# Minibinder mutations against GrpE

The starting design is a 75-residue, three-helix minibinder that sits against a helical face of the nucleotide exchange factor GrpE from a Thermoproteota archaeon. Nothing here has been tested at the bench: the structures and all effects on binding are model predictions.

Target sequence: MSDDFEVEVKKFEARFERFMDKEKDFTQALEKCVRELKEICSELNKMRAEASQSEQKIVELRLRVLKALNNIFLKESEVEHEKSHLLESYGLLLLALEESFKLKQ

Starting design: MKKAKKAANEIEDMIDETAAQPGTTPKEKKKIKKIKKQLKKDVKKVEKIPGISDLDGQKLVVKIPAVVVLQLLDL

Backbone model:
């Protein structure tokens, strides 16, 4: 029974580390989006200054914004998924601890 | 949130540059002014959300200028 508790501790620690990694990925996606937005604005302003703006290039820039937003959404989804597993693991850990106390009685 | 707010201010400055381009019409300048005003308003709203986590706040402050850039591209 103490082995069951120790197993659940190891599982929780692994889930916590995965959750932290996904939060890091999400933060990086936000930073990447900011860089992409600055590049897109710079490209737009250059095209306007040179009178070289085209519909094809505007569509390309719009797609880049949408891709950056989609990447943020995907990384956020991964954080929520891992958070759900972390919370489940915490619940199982508490049950294992409760059973450990019962066996001592 | 500080870095995300700084990013929103930088995008605002780049929007001002768009309005300053010689090919930008008076009608477009008016639309850009409205877009800029909305950007400022929306960022301030996020700062006022009670209990918002730092990550959720950062997401919203980055998403707002992304939507604004899409509007700018529609001009």
């Amino acid at each position: 029974m103490s082995d069951d508790f120790e197993v659940e501790v190891k599982k929780f620690e692994a889930r916590f580390e995965r959750f932290m990694d996904k939060e890091k990925d999400f933060t990086q996606a936000l930073e990447k989006c900011v860089r992409e937005l600055k590049e897109i604005c710079s490209e737009l302003n250059k095209m306007r200054a040179e009178a070289s703006q085209s519909e094809q290039k505007i569509v390309e820039l719009r797609l880049r914004v949408l891709k950056a937003l989609n990447n943020i959404f995907l990384k956020e989804s991964e954080v929520e998924h891992e958070k759900s597993h972390l919370l489940e693991s915490y619940g199982l850990l508490l049950l294992a601890l409760e059973e450990s106390f019962k066996l001592k009685q | 949130m500080k870095k995300a707010k700084k990013a929103a201010n930088e995008i605002e400055d780049m929007i001002d540059e768009t309005a300053a381009q010689p090919g930008t019409t008076p009608k477009e300048k008016k639309k850009i002014k409205k877009i800029k005003k909305q950007l400022k308003k929306d960022v301030k709203k996020v700062e006022k959300i009670p209990g918002i986590s730092d990550l959720d706040g950062q997401k919203l402050v980055v998403k707002i200028p992304a939507v604004v850039v899409l509007q700018l591209l529609d001009l």

The binder's helix 1 runs along target V34, K38, C41 and N45, and the following loop and helix 2 reach target R48. Helix 3 crosses a largely nonpolar surface, from F26 and L30 at one end to L44, I58 and L61 at the other.

Each design is made from, and compared with, the template, meaning the best design so far. Mutations are always in the binder.

## Design 1: M14E, K63S, A66D

With M14E, K63S and A66D, the design ranks far worse than the start, and the model cannot place it reliably. In the template, binder M14 lies against target K38, C41 and S42, K63 grazes target L69, and A66 rests on target L37 and L69. Burying acids at these sites is probably costly, though no single mutation can be blamed.

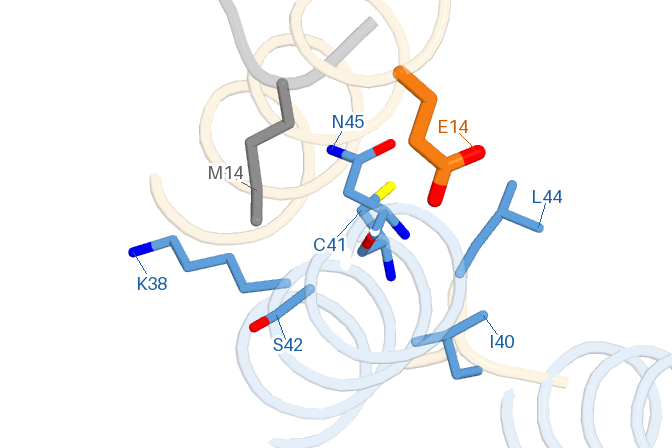
M14E laid onto the template's pose near target K38, C41, S42 and N45, with the old side chain gray, the new one orange and target residues blue. Dashes in these pictures mark polar contacts in a single prediction; the text counts only contacts that most of the models share.

## Design 2: K59F

K59F ranks better and becomes the template. The lysine lies against target F26 and forms a salt bridge with target E76, whereas the phenylalanine meets target I72 and F73. Nearby, binder L55 shifts from target E23 to V79. Covering nonpolar surface with a ring appears to be worth more here than the charge pair.

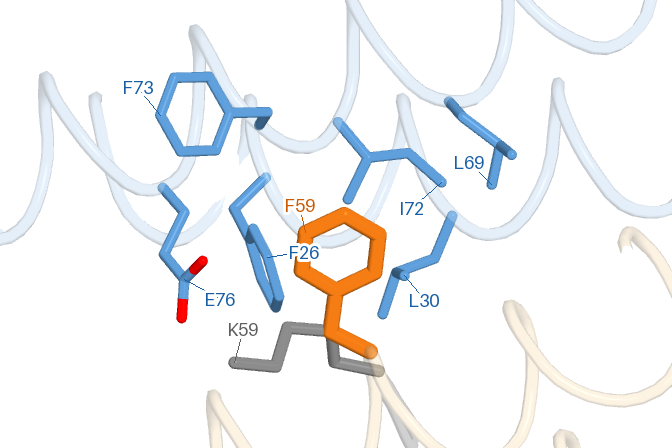
K59F among target F26, I72, F73 and E76.

## Design 3: L75K

L75K scores far below the template and is dropped. The binder's terminal leucine only brushes target R48 and Q53, and the lysine finds no lasting partner. Binder V69 loses target C41, while binder V62 regains target V34. These small shifts do not explain so large a fall.

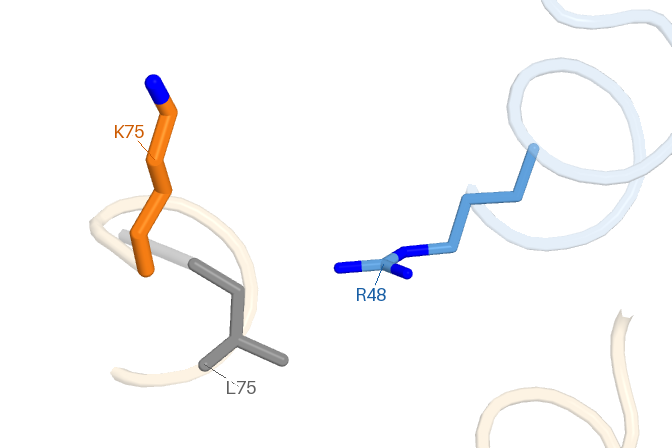
L75K beside target R48.

## Design 4: E17Q, L72K, L75Q

The combination of E17Q, L72K and L75Q ranks far worse, with no dependable binding mode. The original residues touch the target only lightly: E17 at N45, L72 at L44, and L75 at R48 and Q53. The two leucines may help hold the end of the binder in shape, but the contacts cannot establish that.

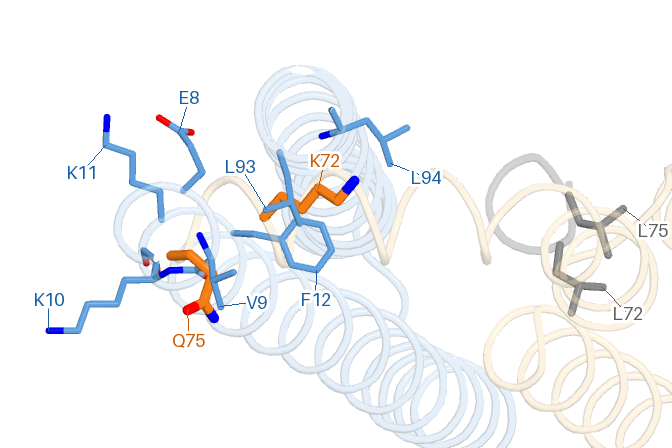
L72K and L75Q laid onto the template's pose, with target E6, E8 to F12, L93 and L94 drawn.

## Design 5: Q58Y, K63F, P65A

Together, Q58Y, K63F and P65A score far above the template, and all three are carried forward. Binder Y58 keeps the glutamine's contact with target L30 and adds E31. Binder F63 settles against target L69 and F73, where the lysine only grazed L69. Binder A65, like the proline, just reaches target L37. Elsewhere, binder G23 gains a backbone hydrogen bond with target R48, and binder I11 loosens from target L37 and K38.

The rings plausibly bury more nonpolar surface, and removing a proline may steady helix 3, but their shares of the gain cannot be separated.

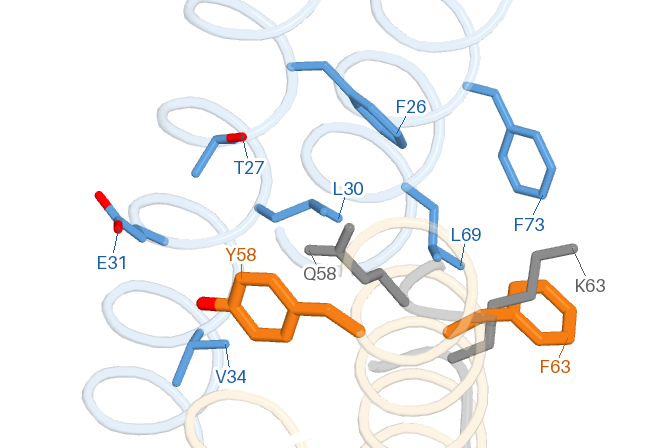
Q58Y and K63F with target L30, E31, L69 and F73.

## Design 6: E17K, Q21G, F63Y

E17K, Q21G and F63Y leave the ranking about unchanged, so the template stays. Binder Y63 meets target L69 and F73 as the phenylalanine does. K17 has less contact with target N45, G21 gives up the glutamine's hold on target N45, R48 and A49, and binder G23 loses its backbone hydrogen bond. These polar contacts seem dispensable, unless the mutations offset one another.

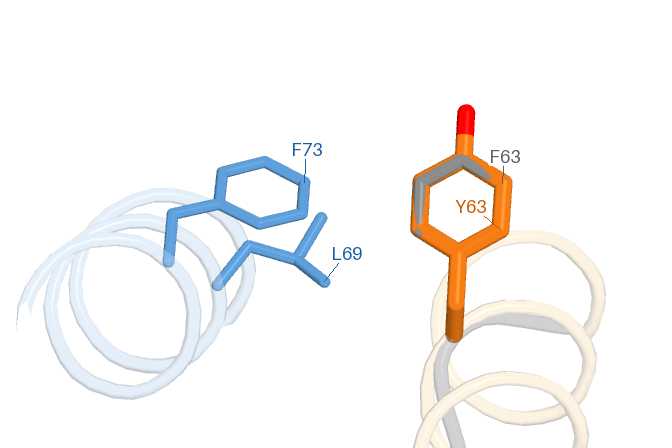
F63Y next to target L69 and F73.

## Design 7: A65V

A65V scores level with the template and is not kept. Either side chain only skims target L37, so the larger one seems to have little to bury. Binder I11 regains target L37 and K38, while binder Q21 and P22 lose contacts around target R48.

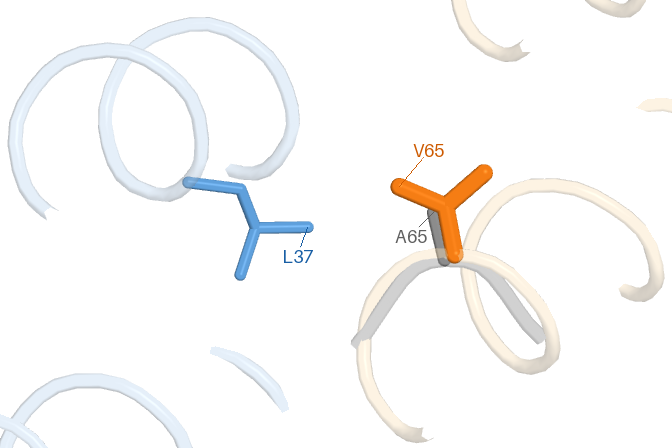
A65V near target L37.

## Design 8: A66Y

The A66Y design ranks worse and is set aside. Alanine fits against target L37 and L69; tyrosine leaves L37 and reaches target V65, L66 and L69. Along the same helix, binder F59, V62 and L70 lose target E76, V34 and R62, respectively. The ring is probably too bulky to let helix 3 lie close.

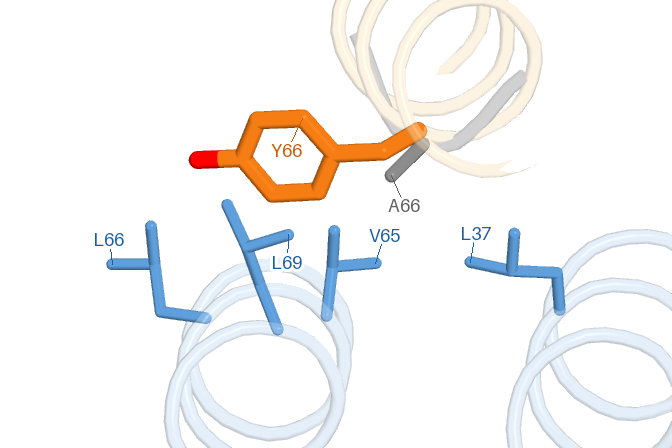
A66Y among target L37, V65, L66 and L69.

## Design 9: I11R, M14I, T18Q

Combining I11R, M14I and T18Q puts the design far below the template, and its placement becomes uncertain. In the template, binder I11 brushes target L37 and K38, M14 covers target C41 and S42, and T18 hydrogen-bonds to target N45. An arginine near target K38 could be repelled, and a branched isoleucine may fit less well than flexible methionine, but neither is tested alone.

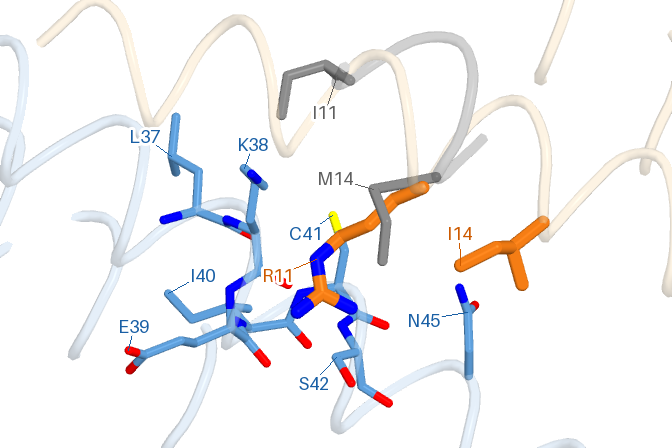
M14I and I11R laid onto the template's pose near target L37, K38, C41 and S42.

## Design 10: P22M, L73D, L75E

P22M, L73D and L75E rank far worse, leaving no trustworthy model of the complex. Binder L73 normally nestles among target I40, L44, I58, L61 and R62, a mostly nonpolar pocket that should suit aspartate poorly. Binder P22 rests on target A49 and L75 grazes target R48. Since replacing L75 is costly by itself in design 3, L73D need not be the only cause.

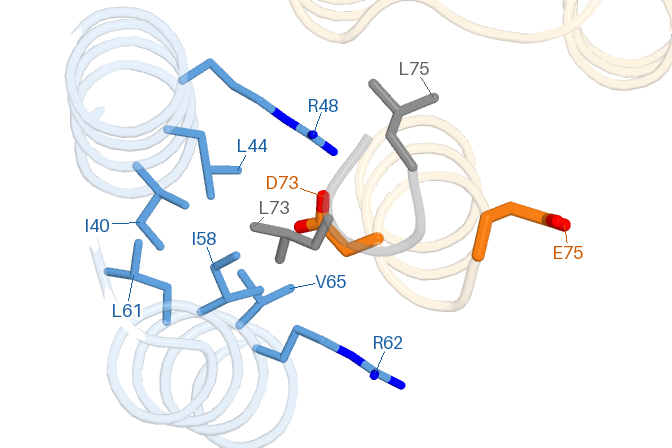
L73D and L75E with target L44, R48, I58, L61 and R62.

## Design 11: E28Y

E28Y makes no real difference to the ranking and is not retained. The salt bridge with target R48 gives way to a hydrogen bond and ring contact with the same arginine. Binder L72 gains a backbone hydrogen bond to it, while the loop from Q21 to G23 loses contacts. Target R48 seems to accept several arrangements.

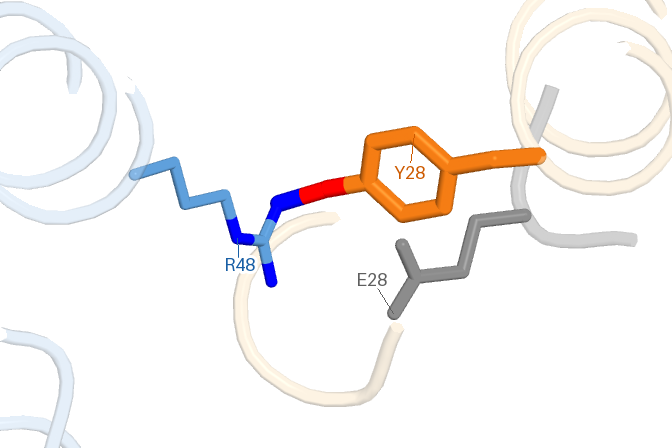
E28Y beside target R48.

## Design 12: V69M, L73F, D74M

With V69M, L73F and D74M, the design scores far below the template. Binder M69 adds target I40 and V65 to the valine's L37 and C41, and binder F73 trades target I40 for V65. M74 loses the aspartate's salt bridge with target R62 and finds no substitute. Binder A7, M14 and Q21 also lose contacts. Crowding, the missing salt bridge or both could account for the drop.

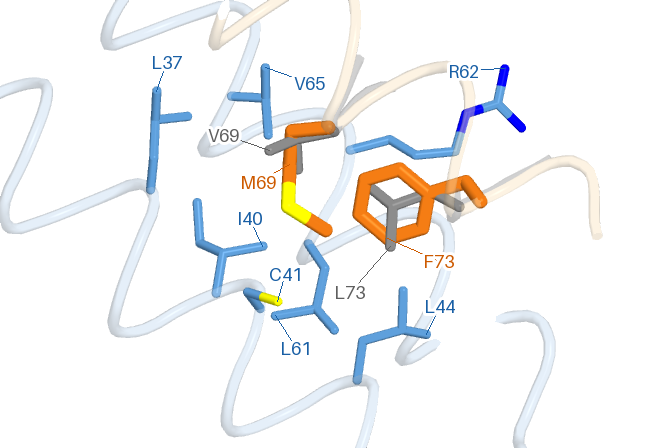
L73F and V69M with target L37, I40, C41, L44 and V65.

## Design 13: L55E, Y58E, L73E

The L55E, Y58E and L73E design ranks far worse and has no convincing docked position. In the template, binder L55 touches target E23 and F26, Y58 touches target L30 and E31, and L73 fills its pocket. The glutamates probably sacrifice nonpolar burial at both ends of helix 3, and may also be repelled by target E23 and E31.

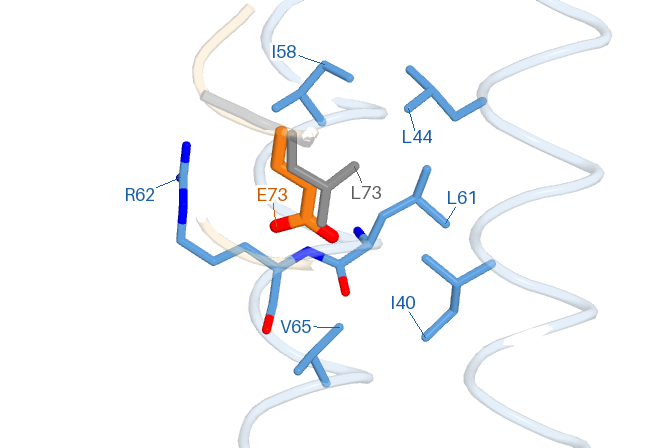
L73E laid onto the template's pose among target I40, L44, I58, L61 and R62.

## Design 14: E10D

E10D ranks alongside the template, which stays in place. Aspartate keeps both the close contact and the salt bridge with target K38, so the length of this acid appears to matter little.

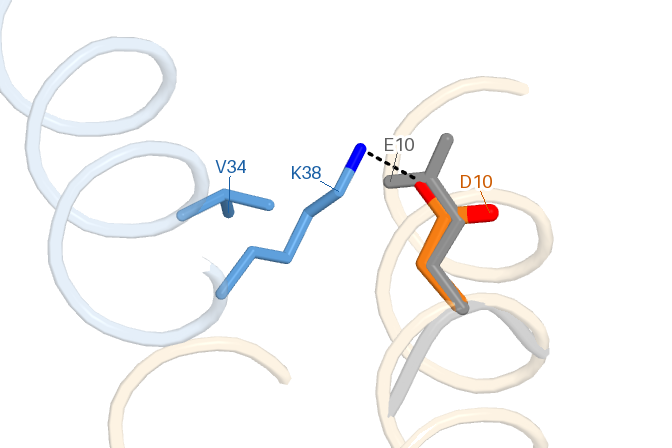
E10D with target V34 and K38.

## Design 15: E28Q

The score holds about steady with E28Q, and the mutation is not adopted. A hydrogen bond replaces the salt bridge with target R48, and binder T24 loses its own bond to that arginine. As with E28Y, a neutral polar partner seems sufficient.

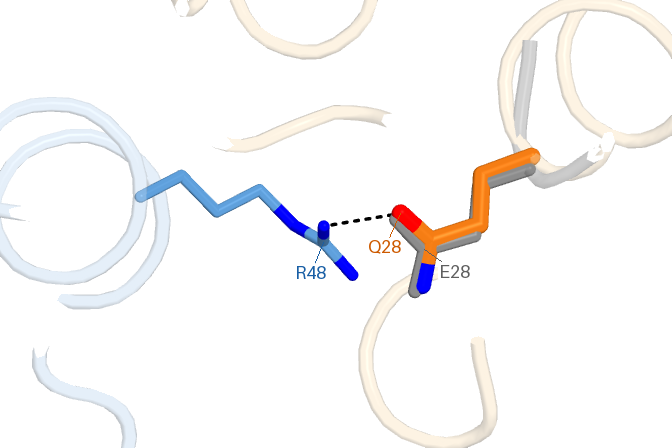
E28Q facing target R48.

## Design 16: L73V

L73V scores about the same, and the template keeps its leucine. Valine still contacts target I58, L61 and R62 but falls short of I40 and L44. Binder V69 picks up target I40, which may compensate. The pocket apparently tolerates a smaller aliphatic side chain.

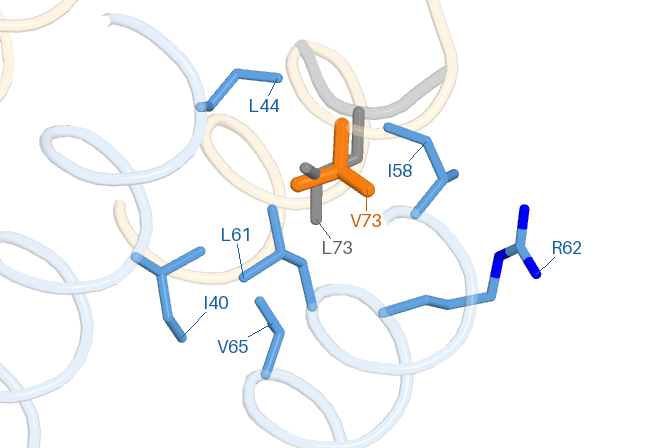
L73V among target I40, L44, I58, L61 and R62.

## Design 17: E28Q, L55Y, F63M

E28Q, L55Y and F63M together rank worse and are discarded. Binder Q28 again hydrogen-bonds to target R48. Y55 keeps target F26 and adds hydrogen bonds to target T27 and the backbone of E23. M63 holds target F73 but loses L69, and binder F59 loses target F73 and E76. Because E28Q alone is neutral, the loss likely comes from the other mutations, perhaps through a looser aromatic cluster.

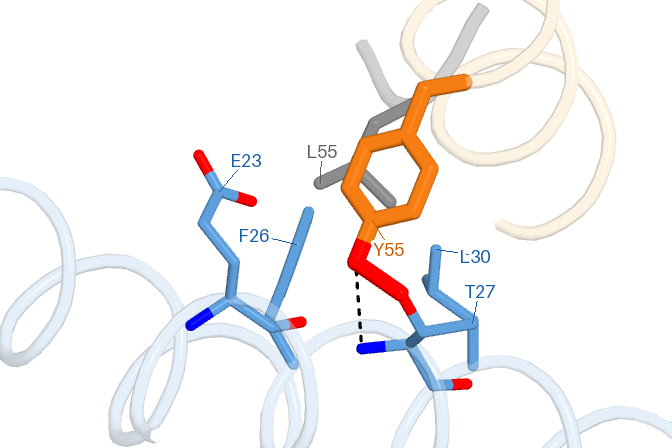
L55Y with target E23, F26, T27 and L30.

## Design 18: T18N, E28Q, F59Y

T18N, E28Q and F59Y give a ranking close to the template's and are not kept. Binder Y59 matches the phenylalanine's contacts with target F26, L30, I72, F73 and E76, suggesting that either ring serves. Binder N18 keeps the hydrogen bond to target N45 and adds one to R48, while Q28 only grazes that arginine.

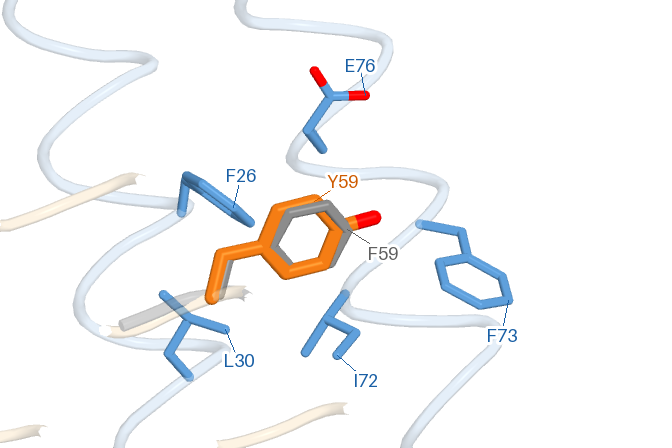
F59Y among target F26, L30, I72, F73 and E76.

## The resulting design

The best overall is design 5, which carries Q58Y, K59F, K63F and P65A. It ranks far better than the start, and its interface is predicted with confidence.

Final sequence: MKKAKKAANEIEDMIDETAAQPGTTPKEKKKIKKIKKQLKKDVKKVEKIPGISDLDGYFLVVFIAAVVVLQLLDL

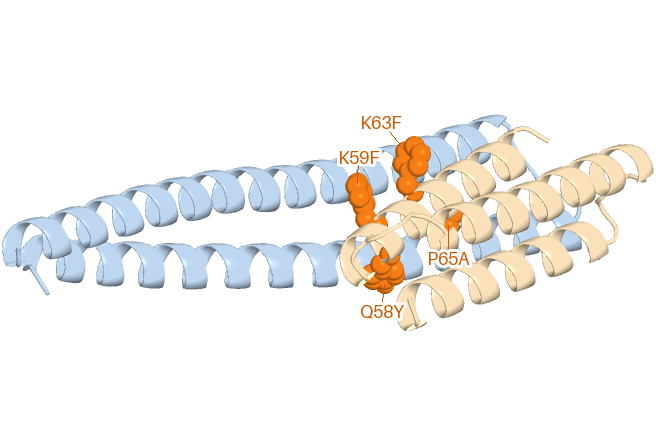
The final complex, with the target pale blue, the binder pale orange and the side chains that differ from the start as orange spheres.

## What the predictions favor

The predictions favor a binder whose helix 3 covers the target's nonpolar face, with aromatic rings at binder positions 59 and 63 against target F26, L30, L69, I72 and F73. Only K59F shows a gain on its own; Y58, F63 and A65 succeed as a group. Tyrosine is tolerated at 59 or 63 in the combinations tried.

Further along, binder position 66 is best kept small, as alanine, and 73 aliphatic, as leucine or valine. Binder M14, L55, V62, V69 and L70 complete the nonpolar contact, and L75 is worth keeping although it hardly meets the target.

The polar edge is more forgiving. Either acid at binder position 10 pairs with target K38, and position 28 accepts glutamate, glutamine or tyrosine opposite target R48. Binder D74 pairs with target R62, though its value is not tested alone.

The predictions argue against a large ring at binder position 66, lysine at 75, and combinations that put acids on the nonpolar face or enlarge 69 and 73 while removing D74.